Student: The binder covers a patch of strands and loops on a DUF306 domain-containing protein from Terasakiella.

The target sequence is: MKFRFSFLVGACFTLIACDGPTAAENQTVNPWVKAAQNGVEFRGIGNEPPWIVELSAGKMVLLTGYDKNRTEQPYVVNGLSYYTQDYTITKGLGPCHDSMSGEEFKFSVTIQSEHETLKGCGRDLR

The starting minibinder, 73 residues long, is: QPPAGLIYFPREERYRLMFELFRFMRRLNRGENISSADIAEALRLAESGAASADDEVEREMFQQAVTGLRKAQ

Predicted structure:
């Protein structure tokens, strides 16, 4: 891994800490706990590409990481599927393992739109 | 303070790091035998990515890698 970023590593040999913040500040926040405190009832994530979906009472929020886009749309629910103007979010049953952390989630998640299908894992927060 | 020597990654370099971490974590989570040195280096890079991230989705993705790598140490 490090060798594939070697132009970065080789350039950083003298002043590695000069250009950026440290990571220390990020250890105290659990986004799943924060989402629950903010009224999110279901939360899903994916890593290929990165995305987050949050379902509150009647409202979907979708964050997509590569384009840094935020979409907020009302939904109607039917069974394990949630329908918005542009998206269908479907919860699949079974264990789902997050592709980055290996963490087990109760639901798989599929988000379908005209342009793409996003896949990942999620859990109820209530 | 976290360990010294975290690297700041500009955005384009963070995207390449994300891709390489996907590949690494796939190998790790599939049960491949990966050296403790490689796991430690990947962890440092994932922590640097999280510290460099400029949006919530990107930061959480790196943090998920950190979580997986800490479990593997």
């Amino acid at each position: 891994m490090k060798f594939r970023f070697s132009f970065l590593v080789g350039a950083c040999f003298t002043l590695i800490a000069c250009d950026g913040p440290t990571a220390a500040e990020n250890q105290t926040v659990n986004p799943w706990v924060k989402a629950a405190q903010n009224g999110v009832e279901f939360r899903g994530i994916g890593n290929e590409p990165p995305w987050i979906v949050e379902l509150s009472a009647g409202k979907m929020v979708l964050l997509t990481g590569y384009d840094k886009n935020r979409t907020e749309q009302p939904y109607v629910v039917n069974g394990l599927s949630y329908y918005t103007q542009d998206y269908t979010i479907t919860k699949g049953l079974g264990p789902c393992h997050d592709s980055m952390s290996g963490e087990e989630f109760k639901f798989s998640v599929t988000i379908q739109s005209e342009h793409e299908t996003l896949k990942g894992c999620g859990r109820d927060l209530r | 303070q976290p360990p010294a020597g975290l690297i700041y990654f500009p955005r384009e370099e963070r995207y390449r790091l994300m891709f390489e971490l996907f590949r690494f974590m796939r190998r790790l989570n599939r049960g491949e035998n990966i050296s403790s040195a490689d796991i430690a280096e990947a962890l440092r890079l994932a922590e640097s990515g999280a510290a460099s991230a400029d949006d919530e989705v990107e930061r959480e993705m790196f943090q998920q890698a950190v979580t997986g790598l800490r479990k593997a140490q």

How is each mutant judged?

Tutor: Against the current lead, the best design so far. All structures and outcomes here are computed predictions, not measurements.

Student: What does proline in place of the binder's Ala65 do?

Tutor: The modelled interface deteriorates sharply. Ala65, in helix 3, only grazes target Met100, and the mutant cannot be placed reliably. Proline probably disrupts the helix.

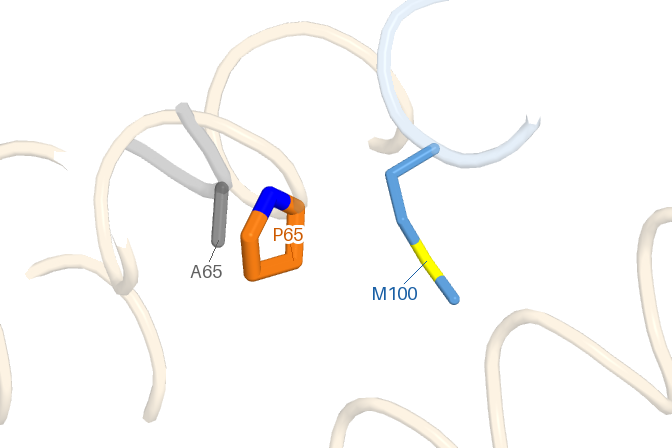
Proline in place of Ala65 near target Met100, with the old side chain gray, the new one orange and target residues blue. The close-ups each come from a single predicted structure, whose polar contacts are dashed; the text counts only contacts that most of the models share.

Student: And tyrosine in place of Glu20, serine in place of Glu60 and leucine in place of Ala65?

Tutor: There is a large deterioration, with no dependable pose. Glu20 and Ala65 hardly meet the target, whereas Glu60, in helix 3, rests against target Pro31 and Ile52 and forms a salt bridge with Arg43. Losing that bridge is a plausible cause, though not isolated here.

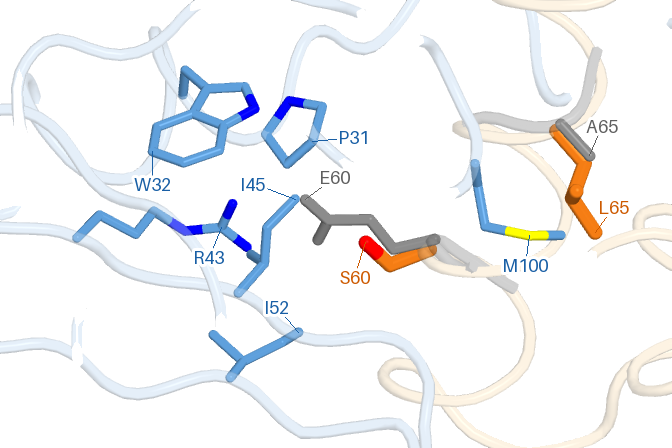
Serine in place of Glu60 and leucine in place of Ala65, overlaid on the earlier pose near target Arg43 and Met100.

Student: What about lysine in place of Arg16, tryptophan in place of Glu60 and aspartate in place of Lys71?

Tutor: The modelled interface deteriorates badly, leaving the placement uncertain. Arg16 has no steady contact, and Lys71 only brushes target Ser101 and Glu103. Tryptophan cannot keep the salt bridge to target Arg43, but any of the three may contribute.

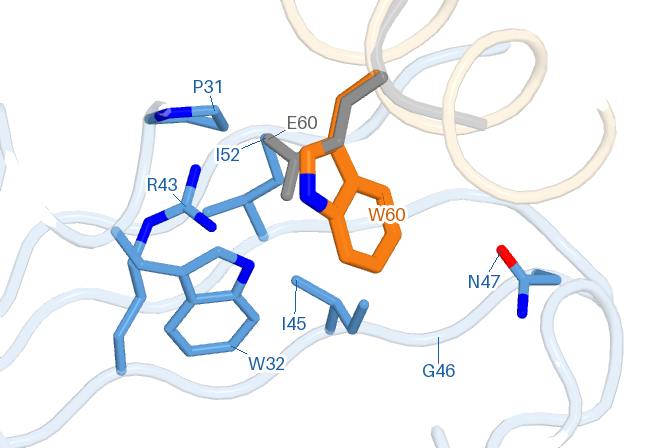
Tryptophan in place of Glu60, overlaid on the earlier pose near target Pro31, Arg43 and Ile52.

Student: Alanine in place of Phe22?

Tutor: The modelled interface improves, and this becomes the current lead. From helix 1, phenylalanine lies against target Asn47, Glu48 and Met100; alanine keeps only Glu48. The binder shifts, its Met18 meeting target Pro50 and its Lys71 hydrogen-bonding to the backbone of target Ser101, while its Glu56 leaves the like-charged target Glu54. Removing the ring may let the helices settle better.

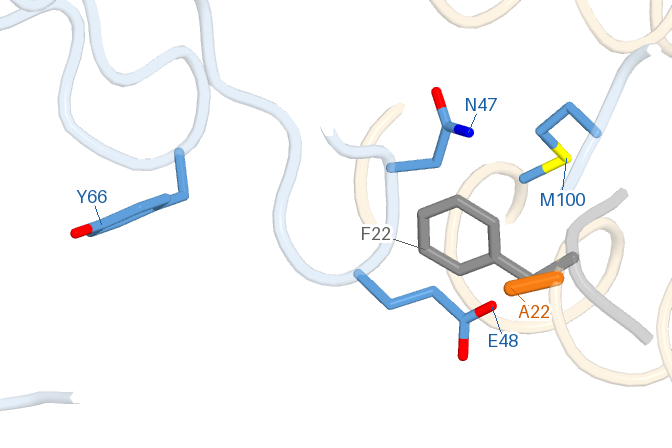
Alanine in place of Phe22, with target Asn47, Glu48 and Met100.

Student: On that lead, phenylalanine in place of Ile7, asparagine in place of Met25 and valine in place of Leu45?

Tutor: A steep deterioration follows, and no clear pose emerges. Ile7 has no stable contact, but Met25 in helix 1 sits against target Met100, and Leu45 in helix 2 against target Phe3. Polar asparagine may suit the methionine contact poorly, though the effects cannot be separated.

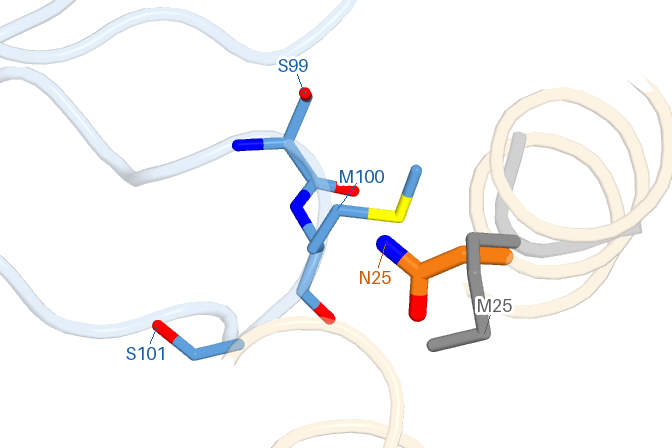
Asparagine in place of Met25, overlaid on the earlier pose near target Met100.

Student: Glycine in place of Pro3, isoleucine in place of Arg16 and isoleucine in place of Met61?

Tutor: The modelled interface deteriorates greatly and the pose is unresolved. In the lead, Pro3 touches target Pro21, Arg16 skims target Leu8, and Met61 in helix 3 nestles against target Asn47, Pro50 and Met100. Branched isoleucine may lack the reach needed there, but the other mutations could also be responsible.

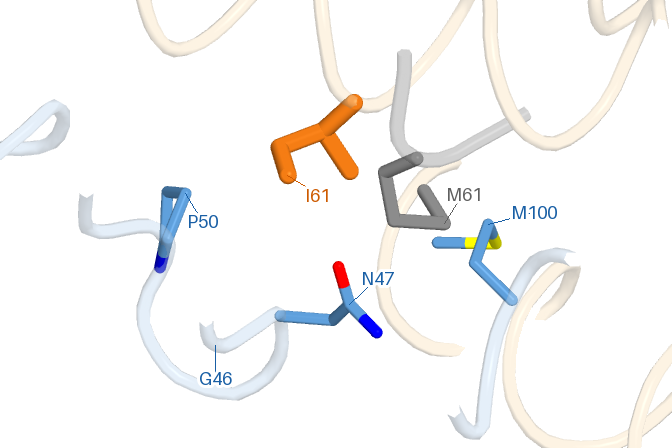
Isoleucine in place of Met61, with target Asn47, Pro50 and Met100.

Student: How does aspartate in place of Glu60 fare?

Tutor: It brings a severe deterioration, without a trustworthy pose. Glu60 touches target Pro31 and pairs with Arg43. Aspartate keeps the charge but is one carbon shorter, suggesting that reach matters.

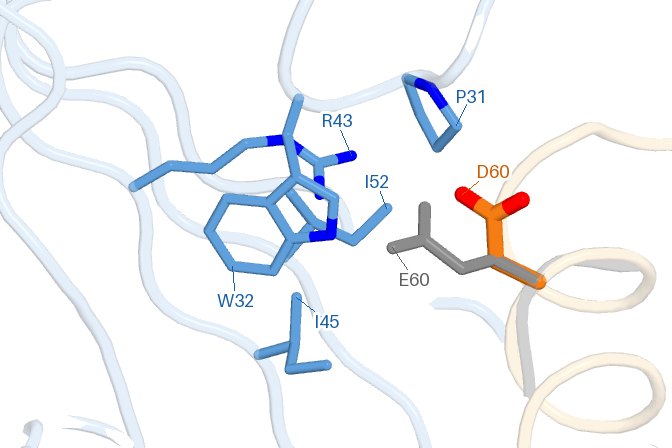
Aspartate in place of Glu60, overlaid on the earlier pose near target Pro31 and Arg43.

Student: Asparagine in place of Arg16?

Tutor: The modelled interface deteriorates markedly, and the binder shifts. Arg16, in helix 1, scarcely reaches target Leu8, and asparagine makes no lasting contact. The contacts do not explain so large an effect.

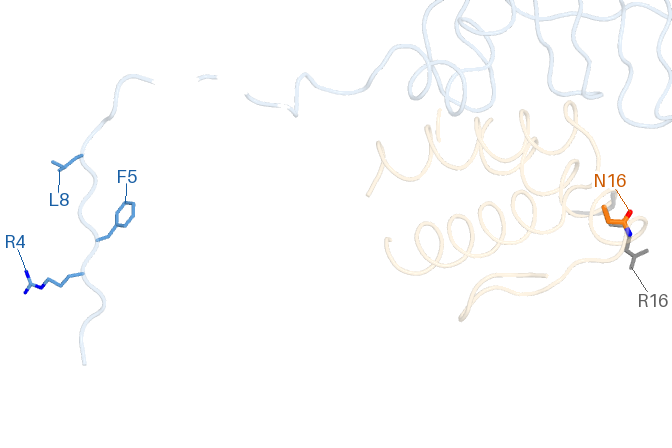
Asparagine in place of Arg16, with target Arg4, Phe5 and Leu8.

Student: Leucine in place of Phe9, proline in place of Phe24 and aspartate in place of Arg26?

Tutor: The deterioration is large, and the binder has no settled position. Phe9 has no steady partner in the lead, Phe24 leans on target Phe3, and Arg26 forms a salt bridge with target Glu48. Proline could distort helix 1, and aspartate could repel that glutamate.

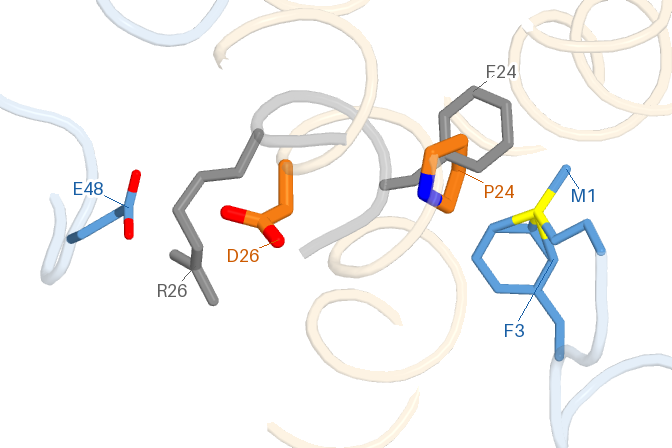
Aspartate in place of Arg26 and proline in place of Phe24, overlaid on the earlier pose near target Phe3 and Glu48.

Student: Leucine in place of Tyr8, tyrosine in place of Asn29 and asparagine in place of Glu56?

Tutor: Here the modelled interface deteriorates heavily, with no convincing placement. Only Asn29, in helix 1, has a steady contact, a hydrogen bond to the backbone of target Ser99. A bulky ring may fit poorly there, although this mutant cannot establish that.

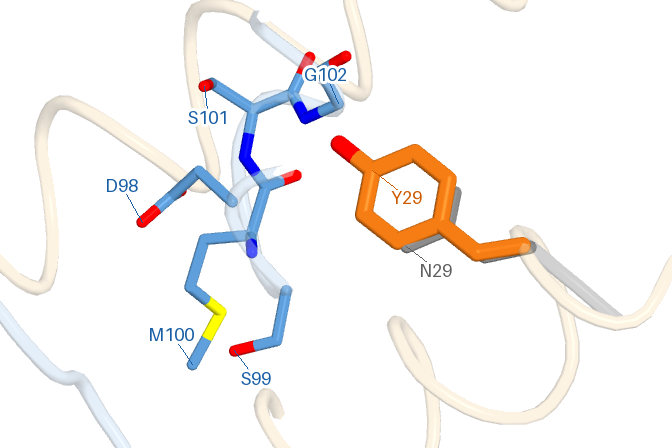
Tyrosine in place of Asn29, overlaid on the earlier pose near target Ser99.

Student: Glutamine in place of Lys71?

Tutor: That causes a sharp deterioration and leaves the pose in doubt. Lys71, in helix 3, donates a hydrogen bond to the backbone of target Ser101. Shorter, neutral glutamine may be unable to sustain it.

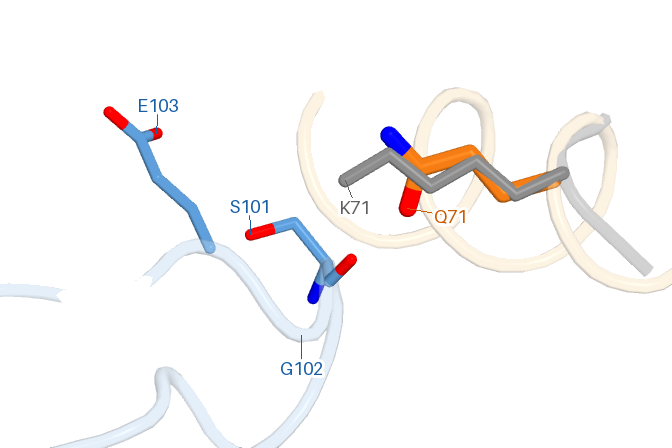
Glutamine in place of Lys71, overlaid on the earlier pose near target Ser101.

Student: Serine in place of Gln64?

Tutor: This improves the modelled interface, so Ser64 joins Ala22 in the current lead. Gln64, in helix 3, contacts target Ile45, Met100 and Ser101, with a backbone hydrogen bond to Ser101. Serine only brushes target Asp98, Met100 and Ser101, and the binder moves, losing its Lys71 hydrogen bond. Lost contacts hardly explain a gain; perhaps the smaller side chain permits better seating.

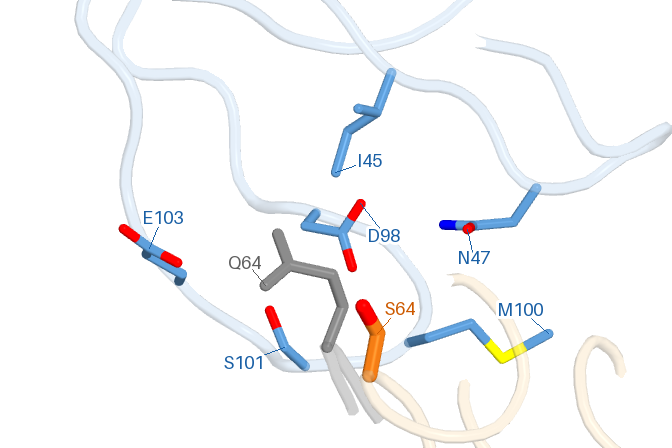
Serine in place of Gln64, with target Ile45, Asp98, Met100 and Ser101.

Student: Histidine in place of Arg26?

Tutor: The modelled interface deteriorates drastically, with no reliable pose. Histidine is shorter and mostly neutral, so it probably cannot replace arginine's salt bridge to target Glu48.

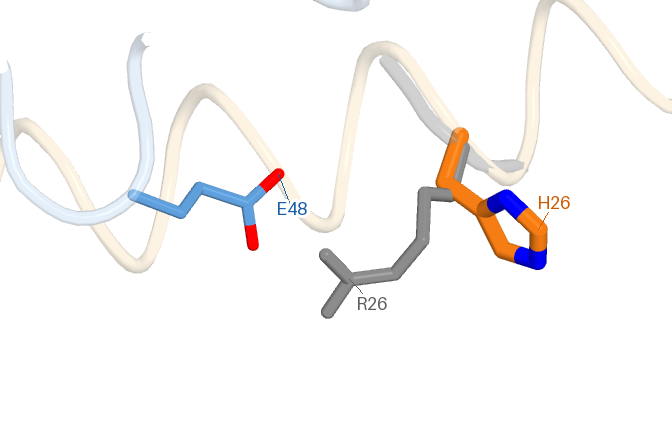
Histidine in place of Arg26, overlaid on the earlier pose near target Glu48.

Student: Aspartate in place of Ser64?

Tutor: A major deterioration results, and the placement becomes unclear. Ser64 sits near target Asp98, so an added negative charge is likely to be repelled.

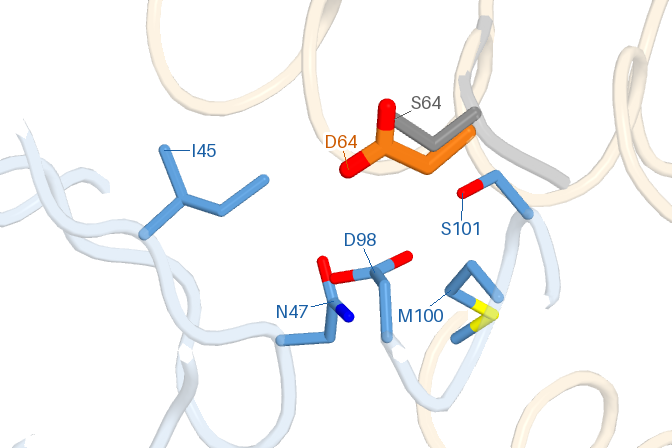
Aspartate in place of Ser64, overlaid on the earlier pose near target Asp98, Met100 and Ser101.

Student: Lysine in place of Asn29, arginine in place of Met61 and aspartate in place of Thr67?

Tutor: The modelled interface improves, and all three enter the current lead. Arg61 keeps methionine's contact with target Pro50, gives up Met100, reaches Ile45, hydrogen-bonds to Asn47 and forms a salt bridge with Asp98. Position 29 trades a faint touch on target Ser99 for faint ones on His97 and Gly102, while position 67 loses target Ser101. As the pose shifts, binder Met18 gains target Asn47 and Met100, and binder Phe19 gains target Glu48. Binder Arg11 leaves the like-charged target Lys68, and binder Leu45 leaves target Phe3. The new bridge may help, but no single mutation can take the credit.

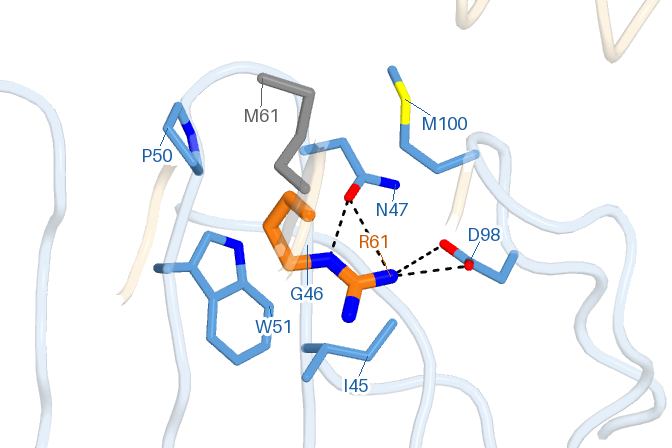
Arginine in place of Met61, with target Ile45, Asn47, Pro50 and Asp98.

Student: Glutamate in place of Arg61?

Tutor: The modelled interface deteriorates severely, and no credible pose remains. An acid replaces the positive partner of target Asp98, presumably turning attraction into repulsion.

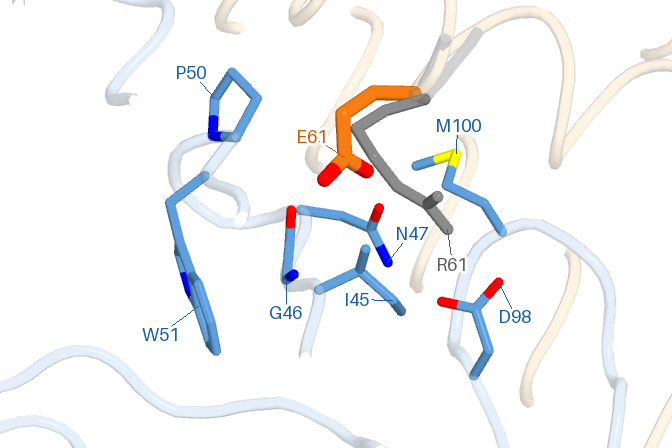
Glutamate in place of Arg61, overlaid on the earlier pose near target Asn47 and Asp98.

Student: Tyrosine in place of Phe19?

Tutor: The modelled interface is essentially unchanged, so the lead keeps Phe19. In helix 1, phenylalanine rests on target Glu48; tyrosine only grazes it, while binder Val57 gains a contact with target Thr64. The hydroxyl offers no evident advantage.

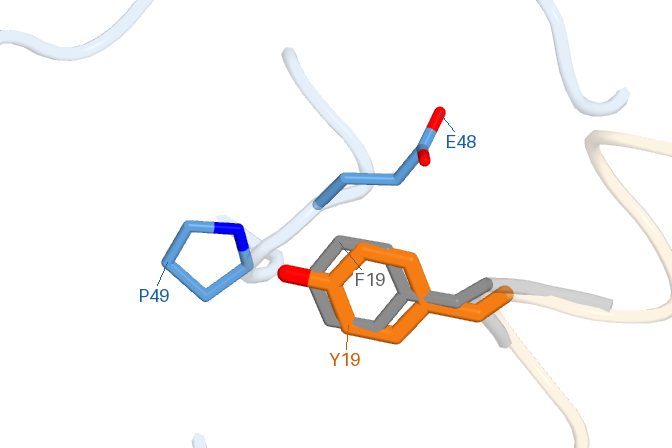
Tyrosine in place of Phe19, with target Glu48 and Pro49.

Student: Which design is best overall?

Tutor: The one carrying Ala22, Lys29, Arg61, Ser64 and Asp67. Its modelled interface is confidently predicted and greatly improved over the start.

Its sequence is: QPPAGLIYFPREERYRLMFELARFMRRLKRGENISSADIAEALRLAESGAASADDEVERERFQSAVDGLRKAQ

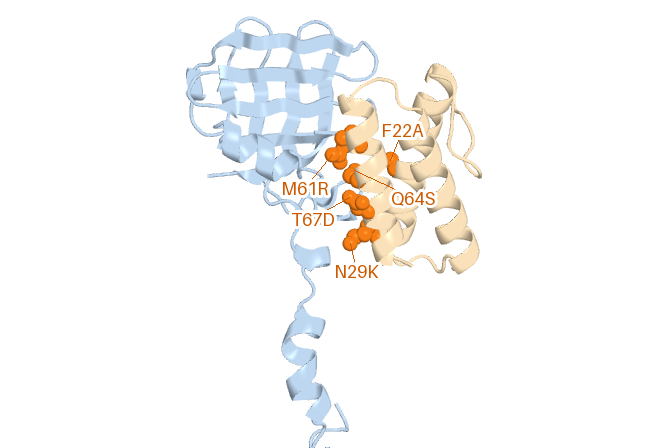
The whole final complex, with the target pale blue, the binder pale orange and side chains that differ from the start as orange spheres.

Student: What does this target want from a binder?

Tutor: The predictions favor long, complementary charged side chains: Arg26 for target Glu48, Glu60 for target Arg43 and Arg61 for target Asp98. Binder Asp54, never varied, also pairs with target Lys68.

Nonpolar side chains supply much of the packing. The binder's Met18, Leu21, Met25 and Ala65 gather around target Met100, and its Val57 lies against target Pro50, Trp51, Ile52 and Leu63. At binder positions 22 and 64, small neutral residues are favored.

The predictions argue against shortening the side chains at 26 or 60, placing acids at 61 or 64, and probably putting proline within the helices. They also favor keeping Arg16 and Lys71, although neither has a steady contact in the final model.